User: Which surface does this nanobody cover on its target, a killer toxin Kp4 domain-containing protein from Aspergillaceae?

Target sequence: MKSIAFLLLAVPLSLADNCRPNIQYCGYNLLKRGNYYAQINDALRDANQPTDETHVDQGLFWCTGGANGEITFISFCQSGCHDGGTGRSDWCN

Starting nanobody: QVQLVESGGGLVQAGGSLRLSCTASGYTGKFFSMAWYRQAPGKERELVAAIHIKGVTFYADSVKGRFTISRDNTKNTVSLQMDSLKPEDTAVYYCNAEILSRNSGRPYEFWGQGTQVTVSS

Reply: It covers strand residues N22, Q24, W62, T64, G65, T72 and I74 of the target, along with P21 and R88 to W91 in loops. The binder's CDR1 and CDR2 lie mainly against the strands, while CDR3 meets the W91 loop. Numbering runs sequentially along each chain and follows no antibody scheme. All structures and effects here come from comparing computed models, not from measurement.

User: What happens with S33→L and F58→H in the binder?

Reply: S33 in CDR1 hydrogen-bonds to target N22, and F58 in CDR2 rests against target P21, T64 and G65. This candidate is predicted to bind far more weakly than the parent, meaning the best design so far. No reliable pose emerges, so there are no new contacts to read, and neither mutation can be blamed alone.

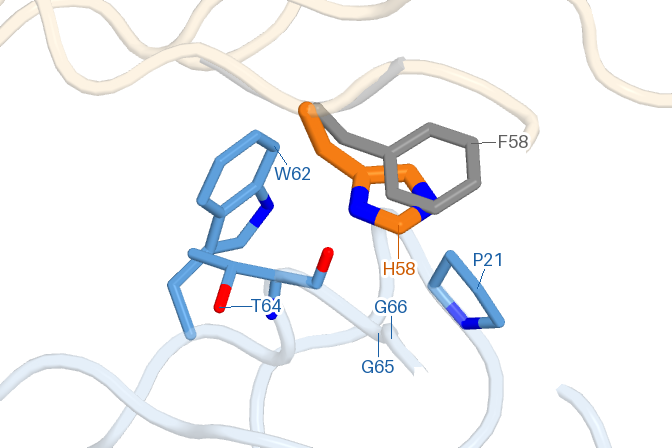
F58→H laid onto the parent's pose near target P21, W62, T64 and G65, with the old side chain gray, the new one orange and target residues blue. The close-ups each come from a single predicted structure, whose polar contacts are dashed; the description keeps to bonds found in a majority of the models.

User: What about P107→L?

Reply: P107 in CDR3 lies against target S89 and W91. With leucine, predicted affinity is much lower, and the binder cannot be placed with confidence. Proline's compact, rigid ring may help shape CDR3 to fit the target loop.

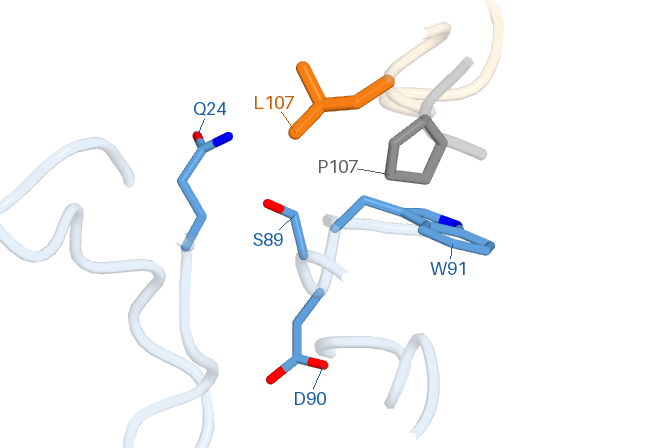
P107→L near target Q24, S89, D90 and W91.

User: And V56→A?

Reply: V56 in CDR2 contacts target W62 and T72. The mutation is expected to enhance affinity, so this candidate becomes the parent. Alanine reaches both of the same residues, which suggests that a methyl group is enough here and may fit beside the tryptophan more easily than branched valine.

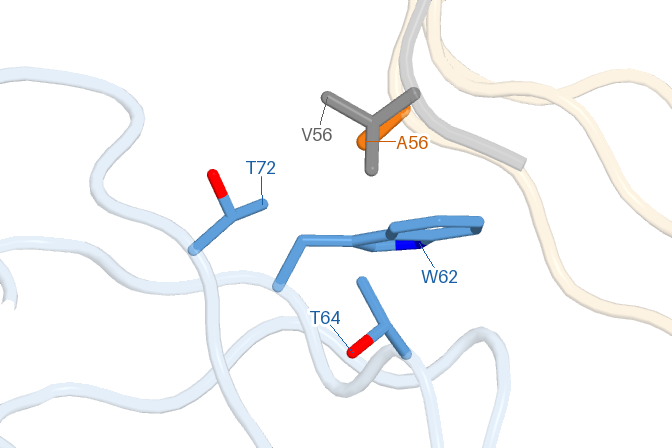
V56→A beside target W62, T64 and T72.

User: How do F32→T and I99→L fare together?

Reply: In the parent, F32 of CDR1 touches target Q24 and S89, while I99 of CDR3 has no lasting contact. The candidate is expected to be a stronger binder, and both mutations carry forward. T32 keeps only Q24, and L99 stays off the target. Binder E98 gains a hydrogen bond to target S89, though A56 loses target T72 and P107 loses S89. Removing the bulky ring may let E98 approach, but the two mutations are not tested apart.

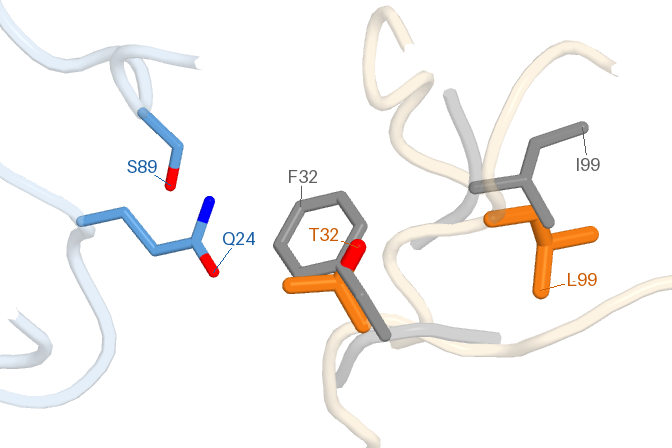
F32→T and I99→L with target Q24 and S89.

User: What do K54→R and E98→V do?

Reply: K54 in CDR2 leans on target I74, and E98 in CDR3 makes that hydrogen bond to S89. The predicted effect is strongly negative, so the parent stays. R54 keeps the I74 contact and bonds to its backbone, and binder A56 and F58 pick up target T72 and T64, but V98 has no stable partner. Losing the S89 bond plausibly outweighs those gains, although arginine could carry its own cost.

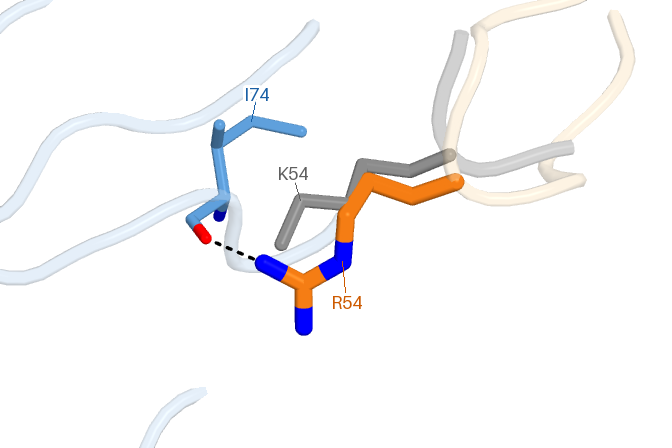
K54→R beside target I74.

User: What about F58→H with L100→Q?

Reply: F58 now sits against target P21 and G65, and L100 in CDR3 makes no consistent contact. This candidate is predicted to bind more tightly and becomes the parent. H58 contacts P21 and T64 and hydrogen-bonds to the T64 backbone. Q100 grazes target Q24, D90 and W91, and binder S104 regains a backbone hydrogen bond to W91 seen in the starting design.

Histidine may suit this strand by combining a flat ring with polar atoms, though Q100 could share the credit. F58→H also appeared in the first candidate, which casts suspicion on S33→L there, albeit in a different parent.

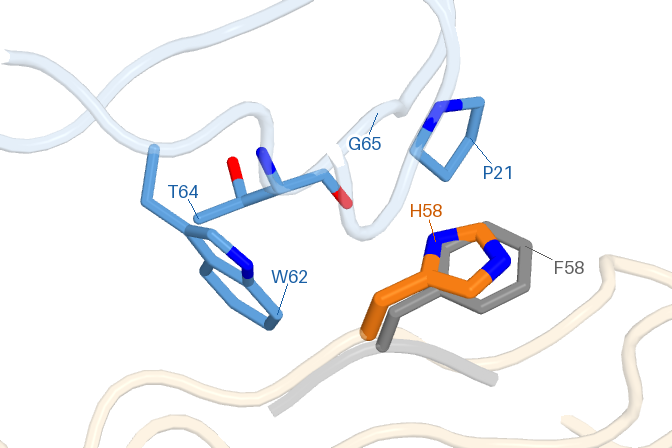
F58→H among target P21, W62, T64 and G65.

User: Suppose H58→Y is combined with G105→R?

Reply: H58 has its contacts with target P21 and T64, while G105 in CDR3 just brushes target W91. Predicted affinity is far lower. Y58 covers P21, T64 and G65 without the backbone bond, and R105 still only brushes W91. Two more of the parent's hydrogen bonds disappear, from binder K54 to the target I74 backbone and from S104 to W91. These lost bonds may explain the drop.

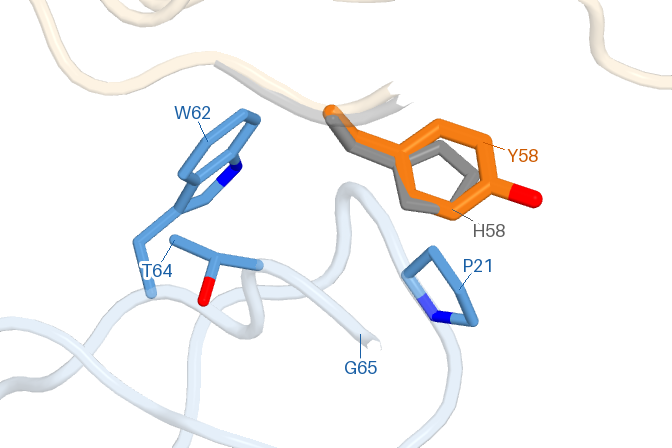
H58→Y among target P21, W62, T64 and G65.

User: How about A50→R and K54→I?

Reply: A50 in CDR2 nestles against target N22 and W62, and K54 both touches and bonds to target I74. The pair is expected to reduce affinity sharply. The binder adopts a different pose, with R50 near the like charge of target R88 and I54 against target P21. A long, charged side chain probably cannot fit where alanine sat, though the loss of lysine may matter too.

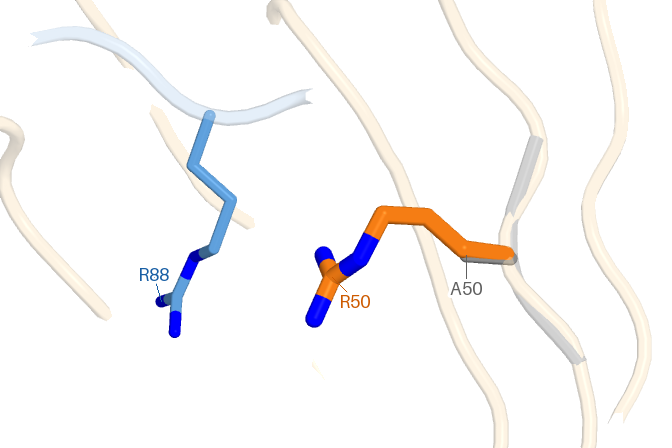
A50→R near target R88, with the old binder laid onto the new pose.

User: What comes of A50→S and H52→Y?

Reply: A50 touches target N22 and W62. H52, also in CDR2, hydrogen-bonds to target Q24 and lies against W62 and I74. The candidate is expected to be a much weaker binder. It has no dependable pose, so contacts cannot explain the result. Tyrosine might crowd the site, or serine might be too polar beside W62.

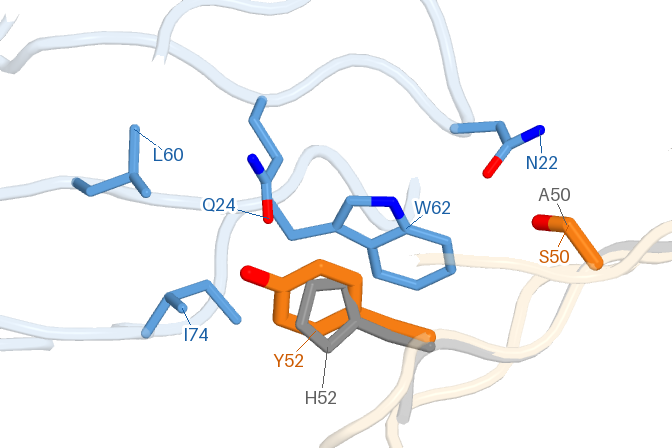
H52→Y and A50→S laid onto the parent's pose, near target N22, Q24, W62 and I74.

User: And I51→A with G105→L?

Reply: I51 in CDR2 only skims target W62, as G105 does target W91. The predicted effect is large and negative. A51 still skims W62, L105 has no lasting contact, and binder S104 loses its bond to W91. Glycine may allow a backbone turn that leucine resists, and isoleucine may support CDR2 from within the nanobody.

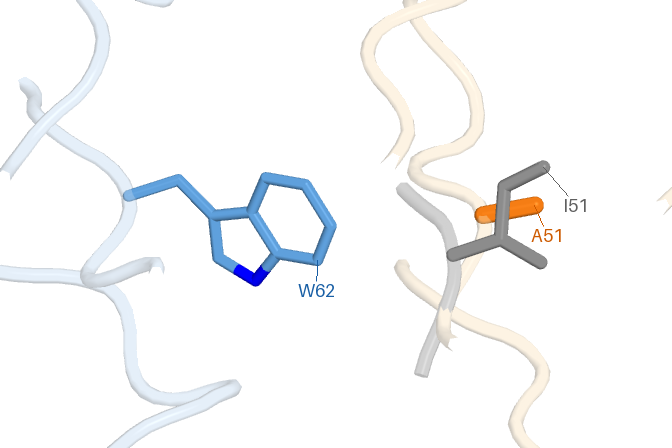
I51→A near target W62.

User: What is predicted for S33→K and I51→V?

Reply: S33 hydrogen-bonds to target N22, and I51 lies at the fringe of target W62. This candidate is predicted to bind much more weakly. K33 bonds to the N22 backbone and presses against N22 and W62, V51 stays marginal, and binder K54 loses its bond to target I74. Both candidates with a larger residue at 33 fare poorly, hinting that space is tight, although each carries a second mutation.

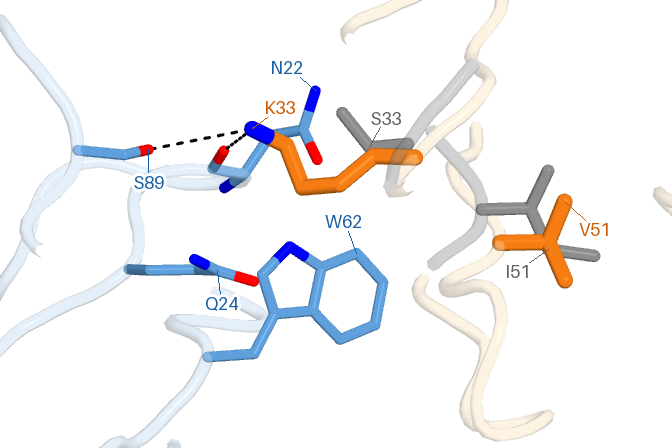
S33→K and I51→V with target N22, Q24, W62 and S89.

User: What does N103→V do?

Reply: N103 in CDR3 has no regular contact with the target. Predicted affinity is essentially unchanged, and the parent is kept. Valine finds no partner either, so this side chain probably contributes little to the interface.

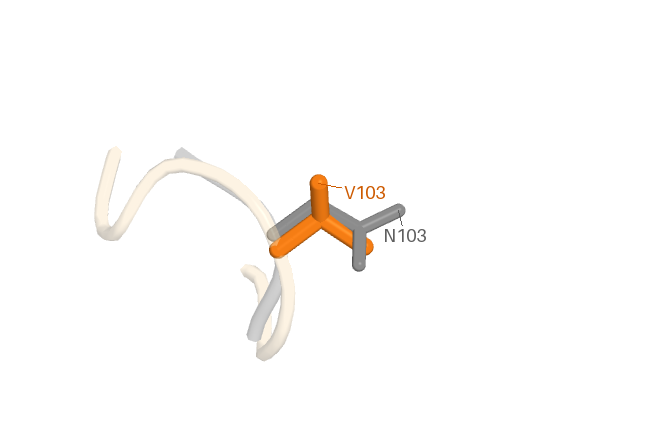
N103→V, with no target residue close enough to be drawn.

User: And H52→L?

Reply: H52 bonds to target Q24 while touching W62 and I74. Leucine is expected to reduce affinity greatly. It retains only W62. Binder S33 also loses its bond to target N22, and K54 lets go of I74 entirely, although framework L47 gains contact with N22. This single mutation suggests that histidine's ring and hydrogen bond help seat its neighbours as well.

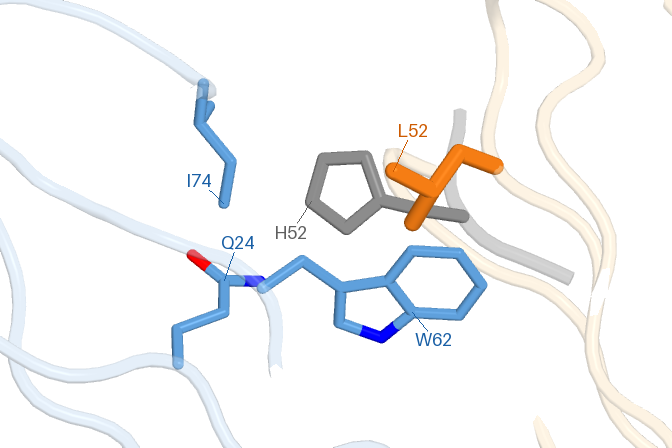
H52→L beside target Q24, W62 and I74.

User: How does I51→S with H58→N compare?

Reply: I51 hardly reaches target W62, while H58 touches target P21 and T64 and bonds to the T64 backbone. The result is expected to be a far weaker binder. N58 keeps that bond but trades P21 for W62, and S51 remains peripheral. Binder Y37 and L47 gain contacts with target N22, while K54 loses its bond to I74. The T64 bond may be insufficient without a ring against P21, or serine at 51 may unsettle CDR2.

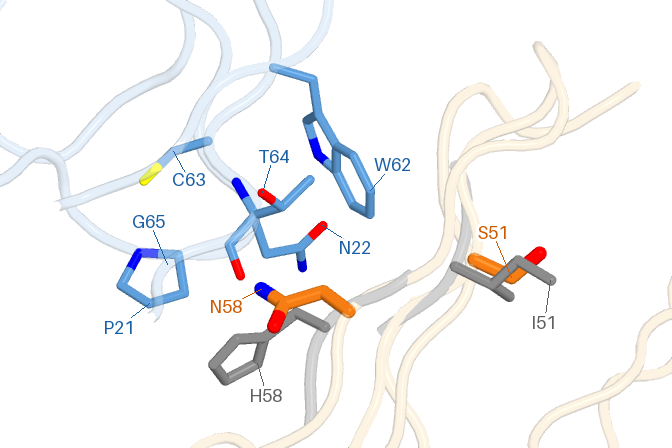
H58→N and I51→S with target P21, N22, W62 and T64.

User: What about P107→D?

Reply: P107 rests on target S89 and W91 in this parent. Predicted affinity is lower with aspartate, which makes no stable contact. CDR3 changes partners: Q100 settles against W91, and Y108 touches and hydrogen-bonds to target R88, but E98 loses its bond to S89, S104 its bond to W91, and R106 its contact with W91. This again suggests that proline organizes the loop.

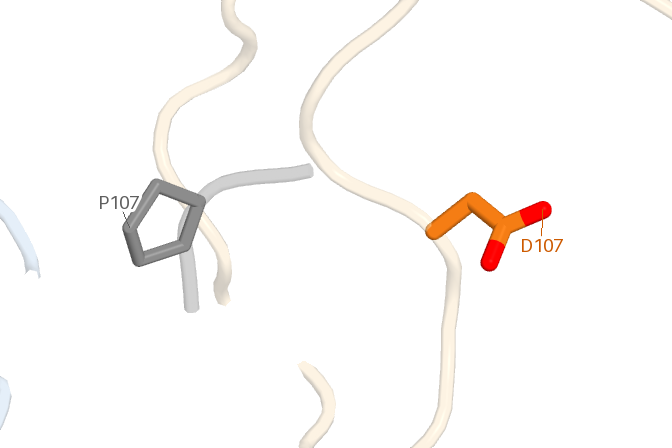
P107→D with the old binder laid onto the new pose and no target residue close enough to be drawn.

User: What happens with G105→A and P107→V?

Reply: G105 lightly touches target W91, and P107 meets both S89 and W91. The candidate is predicted to bind far more weakly. A105, V107 and binder Q100 all contact W91, yet position 107 loses S89, S104 loses its backbone bond and R106 leaves W91. New packing around the tryptophan apparently cannot replace the loop shape that glycine and proline allow.

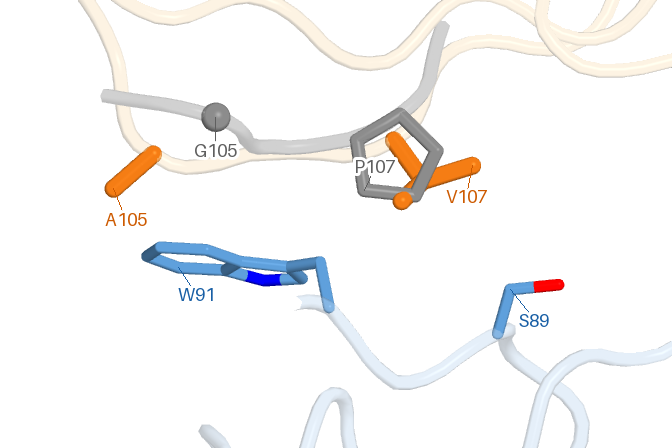
P107→V and G105→A beside target S89 and W91.

User: Which design comes out best, and what does this target want from a binder?

Reply: The best carries F32→T, V56→A, F58→H, I99→L and L100→Q, and its predicted affinity is far higher than that of the starting design, with a confidently modelled interface.

Its sequence is: QVQLVESGGGLVQAGGSLRLSCTASGYTGKFTSMAWYRQAPGKERELVAAIHIKGATHYADSVKGRFTISRDNTKNTVSLQMDSLKPEDTAVYYCNAELQSRNSGRPYEFWGQGTQVTVSS

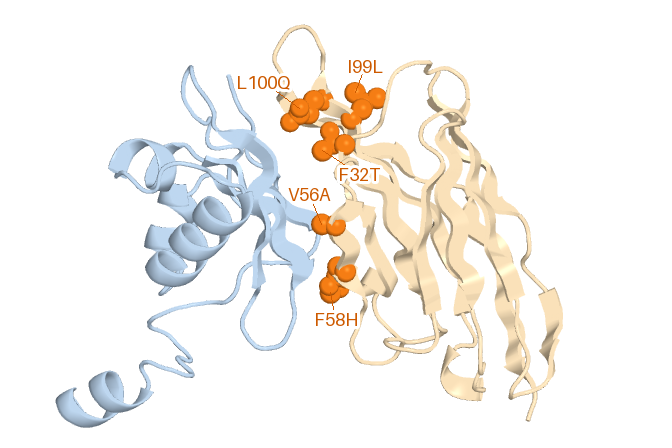
The final complex, with the target pale blue, the binder pale orange and side chains that differ from the start as orange spheres.

Against the target's strands, the predictions favor small side chains and two polar rings. Binder A50 and A56 fit against target W62, and S33 bonds to target N22. Binder H52 bonds to Q24 while touching W62 and I74, and H58 pairs contact with P21 with a bond to the T64 backbone. Binder K54 holds target I74, and framework L47 adds hydrophobic contact with P21.

At the target's W91 loop, they favor a CDR3 that keeps P107, probably G105, and the hydrogen bonds from E98 to target S89 and from S104 to W91.

They argue most directly against replacing binder H52 or P107. Paired mutations also warn, less certainly, against bulk at 33 or 50, trimming I51 and removing the polar side chain at 98. New contacts are a poor guide by themselves, since predicted affinity often falls when they come at the cost of existing hydrogen bonds.